Q: What surface of the target does this nanobody cover?

A: It lies across strands and neighbouring loops of a zinc finger CGNR domain-containing protein from Mycobacteriaceae, where aromatic rings and prolines sit among charged side chains. All structures and binding changes here are computational predictions, not observations.

Q: These are the sequences, each numbered sequentially rather than by an antibody scheme.

Target: MSPTSTSSHSSEPLPILLANTVSIARGRVEDALADPSKVNGWVGTTGEQFALFPPPSSTEHIDESDAVRLVSLRDAVRRLAAEKTRDPRTLGQSPVTDVATATSILNASAALGSVWPELQWHGPEAFRRDVWADGTYVDALTTIIARQTMELMTSPQWDRLRPCLAPGCAYFFVKDHLRRQWCAAACGNRARVARHAQRHSTD

Starting binder: QVQLQESGGGLVQPGGSLRLSCAASGSSISINLMGWYRQAPGKQRELVAAIFISGSTYYADSVKGRFTISRDNAKNTVYLQMNSLKPEDTAVYYCTAVSKEERRQYWGQGTQVTVSS

Co-folded model of the target and the binder:
Amino acid sequence: MSPTSTSSHSSEPLPILLANTVSIARGRVEDALADPSKVNGWVGTTGEQFALFPPPSSTEHIDESDAVRLVSLRDAVRRLAAEKTRDPRTLGQSPVTDVATATSILNASAALGSVWPELQWHGPEAFRRDVWADGTYVDALTTIIARQTMELMTSPQWDRLRPCLAPGCAYFFVKDHLRRQWCAAACGNRARVARHAQRHSTD
Amino acid sequence: QVQLQESGGGLVQPGGSLRLSCAASGSSISINLMGWYRQAPGKQRELVAAIFISGSTYYADSVKGRFTISRDNAKNTVYLQMNSLKPEDTAVYYCTAVSKEERRQYWGQGTQVTVSS
Repeated sequence: MSPTSTSSHSSEPLPILLANTVSIARGRVEDALADPSKVNGWVGTTGEQFALFPPPSSTEHIDESDAVRLVSLRDAVRRLAAEKTRDPRTLGQSPVTDVATATSILNASAALGSVWPELQWHGPEAFRRDVWADGTYVDALTTIIARQTMELMTSPQWDRLRPCLAPGCAYFFVKDHLRRQWCAAACGNRARVARHAQRHSTD
Repeated sequence: QVQLQESGGGLVQPGGSLRLSCAASGSSISINLMGWYRQAPGKQRELVAAIFISGSTYYADSVKGRFTISRDNAKNTVYLQMNSLKPEDTAVYYCTAVSKEERRQYWGQGTQVTVSS
């Protein structure tokens, strides 16, 4: 049987995937983390990309405080991304109004859980996992993402961060290629269509 | 310096029950997570069940509804009640414990569980 056809090769770092839980649909801001149920869905899908030990229980319920902490981190990441890129977009802006507050949220998130890396050696192969030993799965995940955000922000990749300026996009992306202008092909298509329409709307 | 001592393994008929115990001793360090792995011949070790000091639990899908993990925090002891045992449950069961203070995972020596008629 062939492997799943689900696109699982996103090139964006996890902090940017978290930032991109804010989107625009038909002129309205959409939030993939709008309530604890949606947070649970995102965490479940995103958790498949980690080797967390122990894994989340299928019966675990996400309480509101865990969801709020993850959303606060997302909003801080979006605020700092907007600062770094001088983001000109007006829809989808983070509710965090200043860099100092966003930085404080990031630092608190990185200190939130007791999480550490572990290397497992199995013959010629090595696997990494993240171990968490108290608190909740969601707080462990929030901690990991916050620390990865700090790694991103202190790496050369941070200088390649761009807002996607296609009409109706709220996403950020890291340029992995000098010619990349959009977070996705669909955004490039919308930009080309909009440019064409603009040229023909003036006589 | 945490040492784990397992007990309760043995031979049981299909449909039967066993209760495994594992006591952690040595250091006064708090044990945040305790659990059980199993390894059948020729197979990799798999996590069966785990329990946090808070009481939160994890179960592998293959044992849900049949196995129950519990712990006595005062005794640093974890228990695995195994009901409705199947031949597929035959394995060496290893106790494990995680200390966040030491950032270490400890292992027991294993106890054999055999489900056979």

How do they meet?

A: The binder's Y37 and L47 rest on target F53, while its L33, L47 and F52 touch target P54. In CDR3, V98, K100 and R103 lie against target W116, and K100 forms a salt bridge with target D134. This design is the initial reference, meaning the best so far, on which each candidate is built and against which it is judged.

Q: What does I53R/Q105E do?

A: Predicted binding is much weaker, with no reliable placement of the binder. I53 in CDR2 has no lasting contact, but Q105 in CDR3 hydrogen-bonds to target R129. A glutamate there might be repelled by target E118, though either replacement could be responsible.

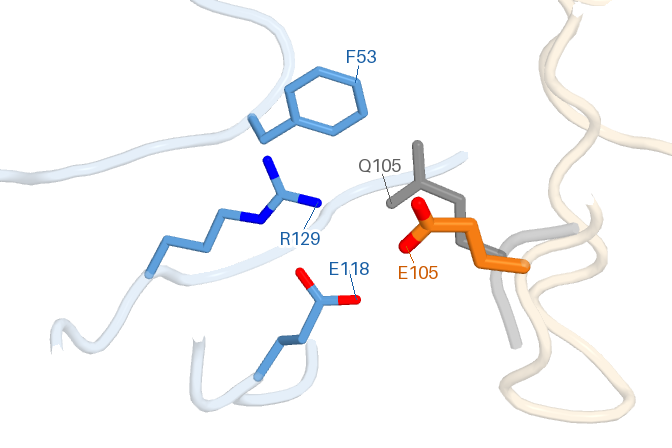
Q105E overlaid on the reference pose, with the old side chain gray, the new one orange and target F53, E118 and R129 blue. Only one of the repeated predictions is pictured each time, with dashes for its possible hydrogen bonds; the discussion ignores those that don't recur across predictions.

Q: And S28T/F52R?

A: This pair is predicted to stabilize the complex and becomes the reference. Position 28 in CDR1 has no steady contact before or after. In CDR2, F52 touches target P54, W132, A133 and D134; arginine keeps the first two and hydrogen-bonds to the W132 backbone. That bond plausibly helps, although F52R is not isolated here.

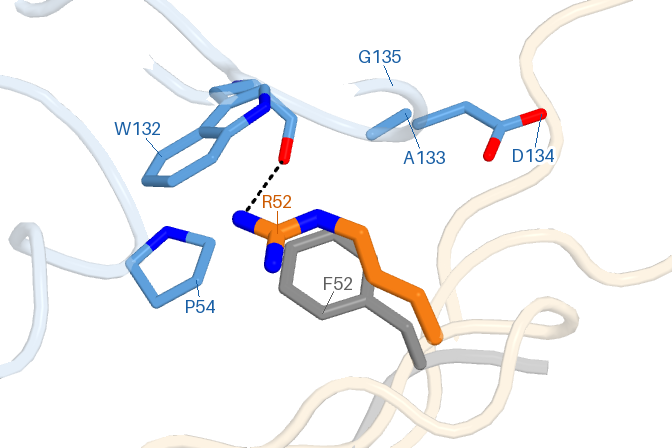
F52R beside target P54, W132, A133 and D134.

Q: How does R103W fare?

A: It is predicted to destabilize the complex greatly. R103 in CDR3 lies against target W116, near the like charge of target R147. Tryptophan would remove that repulsion, yet no dependable arrangement emerges. Perhaps a rigid ring cannot fit where the flexible arginine does.

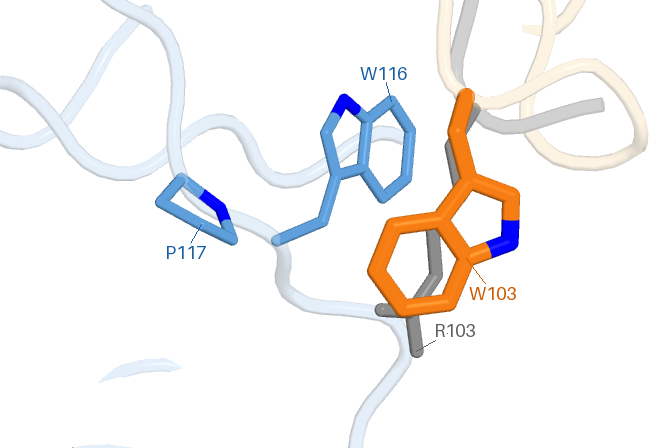
R103W with target W116 and P117.

Q: What about L33R?

A: Predicted binding is far weaker. L33 in CDR1 nestles against target F53 and P54, and with arginine the binder's position is uncertain. A long, charged side chain probably suits this nonpolar patch poorly.

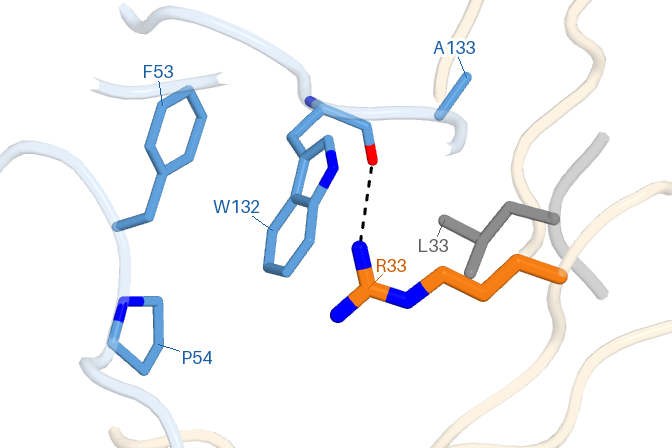
L33R near target F53, P54, W132 and A133.

Q: What happens with R52F/S54R?

A: These CDR2 replacements give much weaker predicted binding. Binder position 54, previously without a steady partner, gains a salt bridge to target D134. The restored phenylalanine touches target P54, W132 and A133 but cannot make the backbone hydrogen bond, and binder A50 and Y58 lose contact with target P54. The new salt bridge apparently does not compensate, though the two effects cannot be separated.

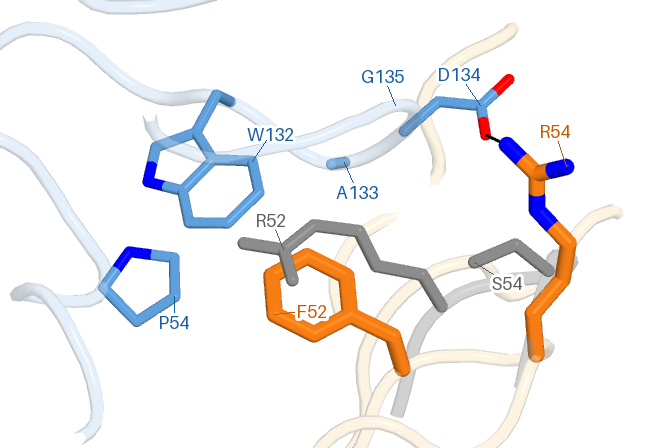
R52F/S54R with target P54, W132, A133 and D134.

Q: And Y58V?

A: A large destabilization is predicted, leaving no trustworthy bound structure. Y58 in CDR2 leans on target P54 and P55. Aromatic rings sit well against prolines, and valine is probably too short to reach them.

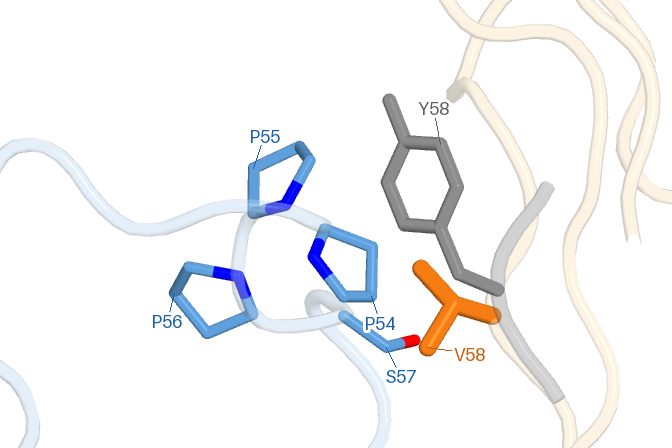
Y58V beside target P54, P55, P56 and S57.

Q: What does R52Y give?

A: Much weaker predicted binding, and no settled placement. Tyrosine can donate a hydrogen bond, but its stiff ring may be unable to reach the backbone of target W132 as arginine does.

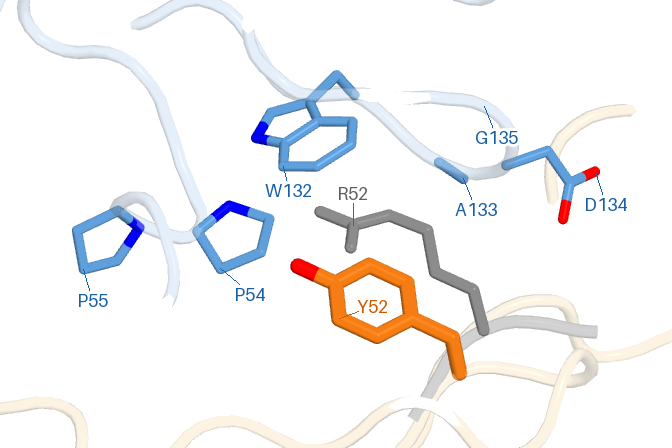
R52Y with target P54, P55, W132 and A133.

Q: How about L33K/R104K?

A: This candidate is predicted to destabilize the complex severely, and its contacts are unclear. R104 in CDR3 only grazes target W116, whereas L33 sits on target F53 and P54. Given L33R, charge at position 33 is the likelier cause, though that is unproven.

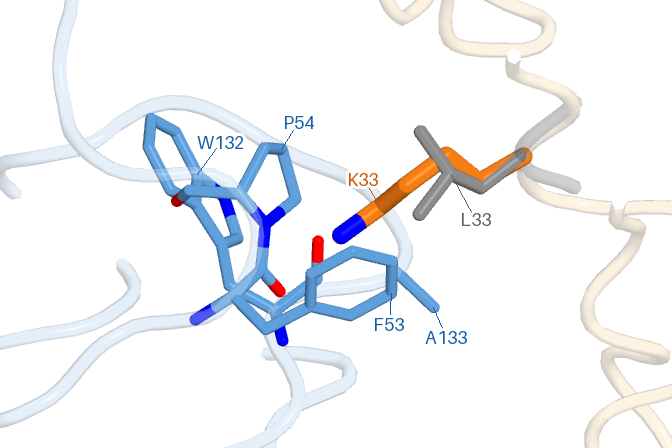
L33K overlaid on the reference pose, near target F53, P54, W132 and A133.

Q: And R52H/T57E?

A: Predicted binding is far weaker, without a credible bound arrangement. Histidine may be too short for arginine's bond to target W132. Binder T57 in CDR2 merely brushes target S57, but the added charge could also matter.

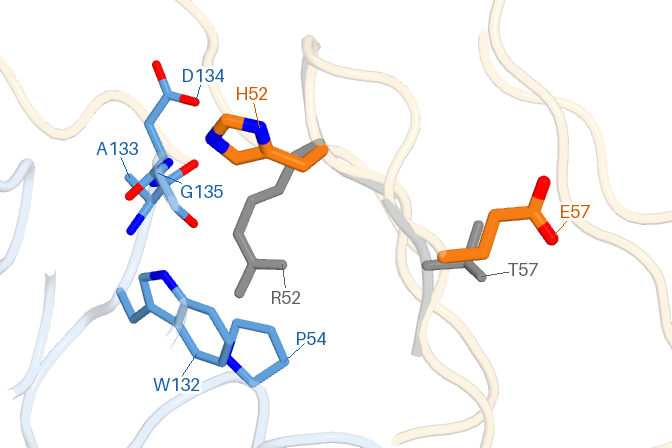
R52H/T57E overlaid on the reference pose, with target P54, W132, A133 and D134.

Q: What does Q105R do?

A: Predicted binding is stronger, and this becomes the reference. Glutamine touches target F53 and hydrogen-bonds to target R129; arginine instead forms a salt bridge with target E118. The binder shifts, so its N32 hydrogen-bonds to target D134 while its L33 and Y37 leave target F53. Pairing with E118 is a likely explanation, consistent with the poor result of the candidate containing Q105E.

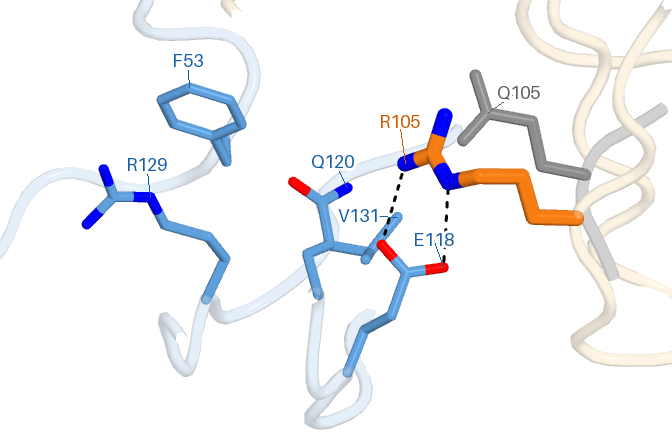
Q105R among target F53, E118, Q120, R129 and V131.

Q: And N32Q?

A: Predicted binding is essentially unchanged, so the reference keeps N32. Both CDR1 side chains touch target A133 and D134, but the longer glutamine loses the hydrogen bond to D134, suggesting that this bond contributes little.

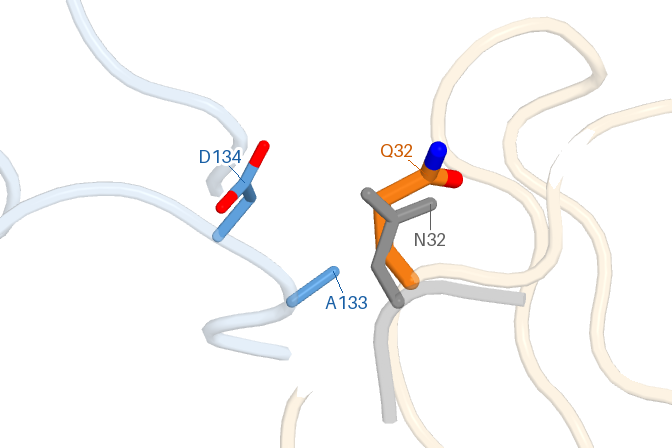
N32Q beside target A133 and D134.

Q: How does L33V fare?

A: It is predicted to stabilize the complex and joins the reference. Valine keeps leucine's contacts with target P54 and A133 and adds target F53. Binder Y37 and A50 also settle onto that ring, and binder L47 reaches target P55, while N32 loses its contacts. A smaller nonpolar side chain seems to let its neighbours close in.

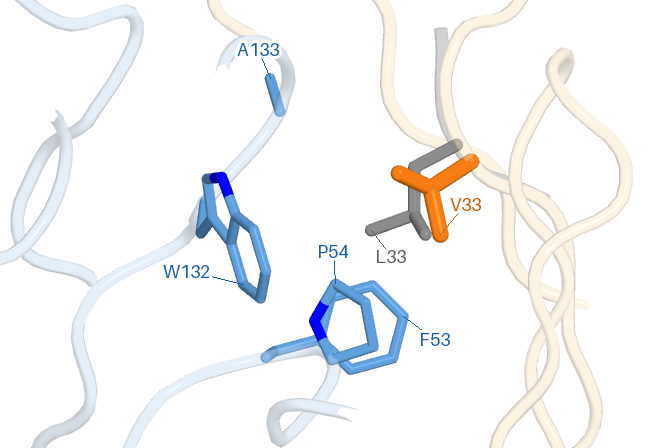
L33V with target F53, P54, W132 and A133.

Q: What about R52P/R105W?

A: Predicted binding is much weaker. R52 now hydrogen-bonds to the backbones of target W132 and A133, whereas proline only skims target P54. Tryptophan spreads over target F53, E118, Q120, R129 and V131 but gives up the E118 salt bridge. Wider contact apparently cannot offset the lost polar bonds, though neither replacement can be blamed alone.

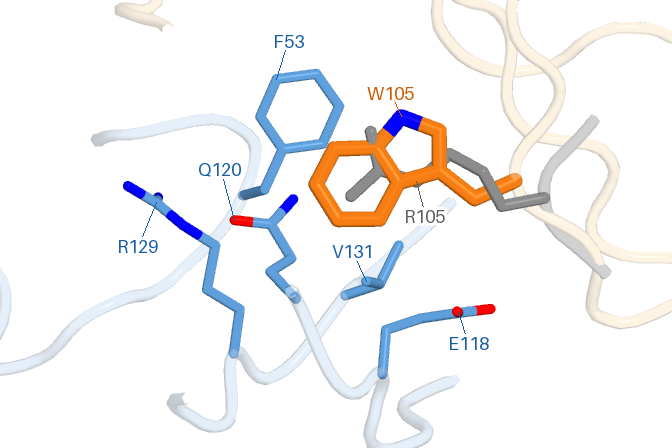
R105W among target F53, E118, Q120, R129 and V131.

Q: And T96A?

A: It is predicted to destabilize the complex. T96, at the base of CDR3, touches target F53, while alanine has no steady contact. Hydrogen bonds from framework Y37, Q39 and Q44 to target Q120, H122 and E125 also disappear, so threonine may help seat that face of the binder.

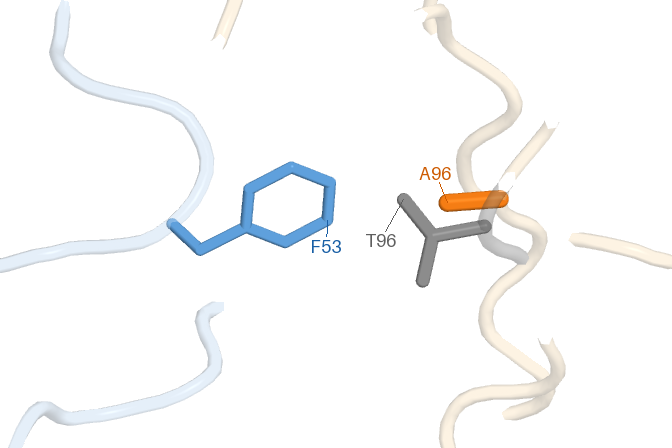
T96A beside target F53.

Q: What does R52H do by itself?

A: Predicted binding is far weaker, and the binder has no reliable placement. Histidine probably cannot reproduce arginine's bonds to the backbones of target W132 and A133. On this reference, the loss occurs without T57E.

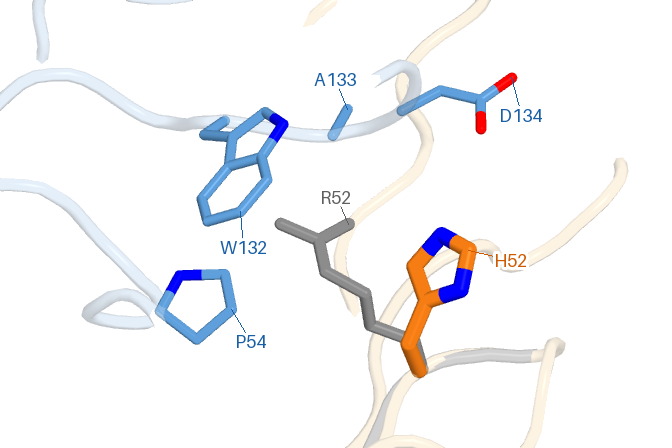
R52H overlaid on the reference pose, with target P54, W132, A133 and D134.

Q: Which design is best overall?

A: The one carrying S28T/L33V/F52R/Q105R, with much stronger predicted binding than the start and a confidently modelled interface.

Final binder: QVQLQESGGGLVQPGGSLRLSCAASGSTISINVMGWYRQAPGKQRELVAAIRISGSTYYADSVKGRFTISRDNAKNTVYLQMNSLKPEDTAVYYCTAVSKEERRRYWGQGTQVTVSS

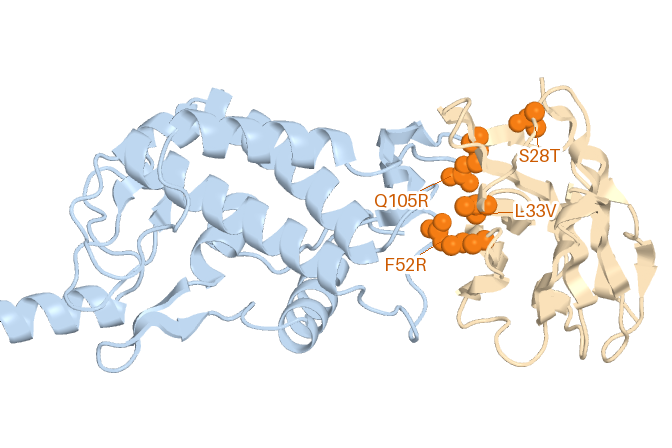
The final complex, with the target pale blue, the binder pale orange and side chains differing from the start as orange spheres.

Q: What does this target want from a binder?

A: The predictions favor uncharged, close-fitting side chains around target F53, P54 and P55: a compact valine at binder position 33, an aromatic ring at 58 and threonine at 96, alongside Y37, L47, A50 and V98. They also favor arginine at binder position 52 to bond with the target backbone, at 105 to pair with target E118, and at 103 against target W116. Binder K100 pairs with target D134, and the framework holds the target loop from H122 to E125, though no candidate probes those contacts directly.

The predictions argue against positive charge at binder position 33, rings at 52, tryptophan at 103 and shorter side chains at 58 or 96. They also caution against gaining a salt bridge or broader contact at the cost of the hydrogen bonds from R52.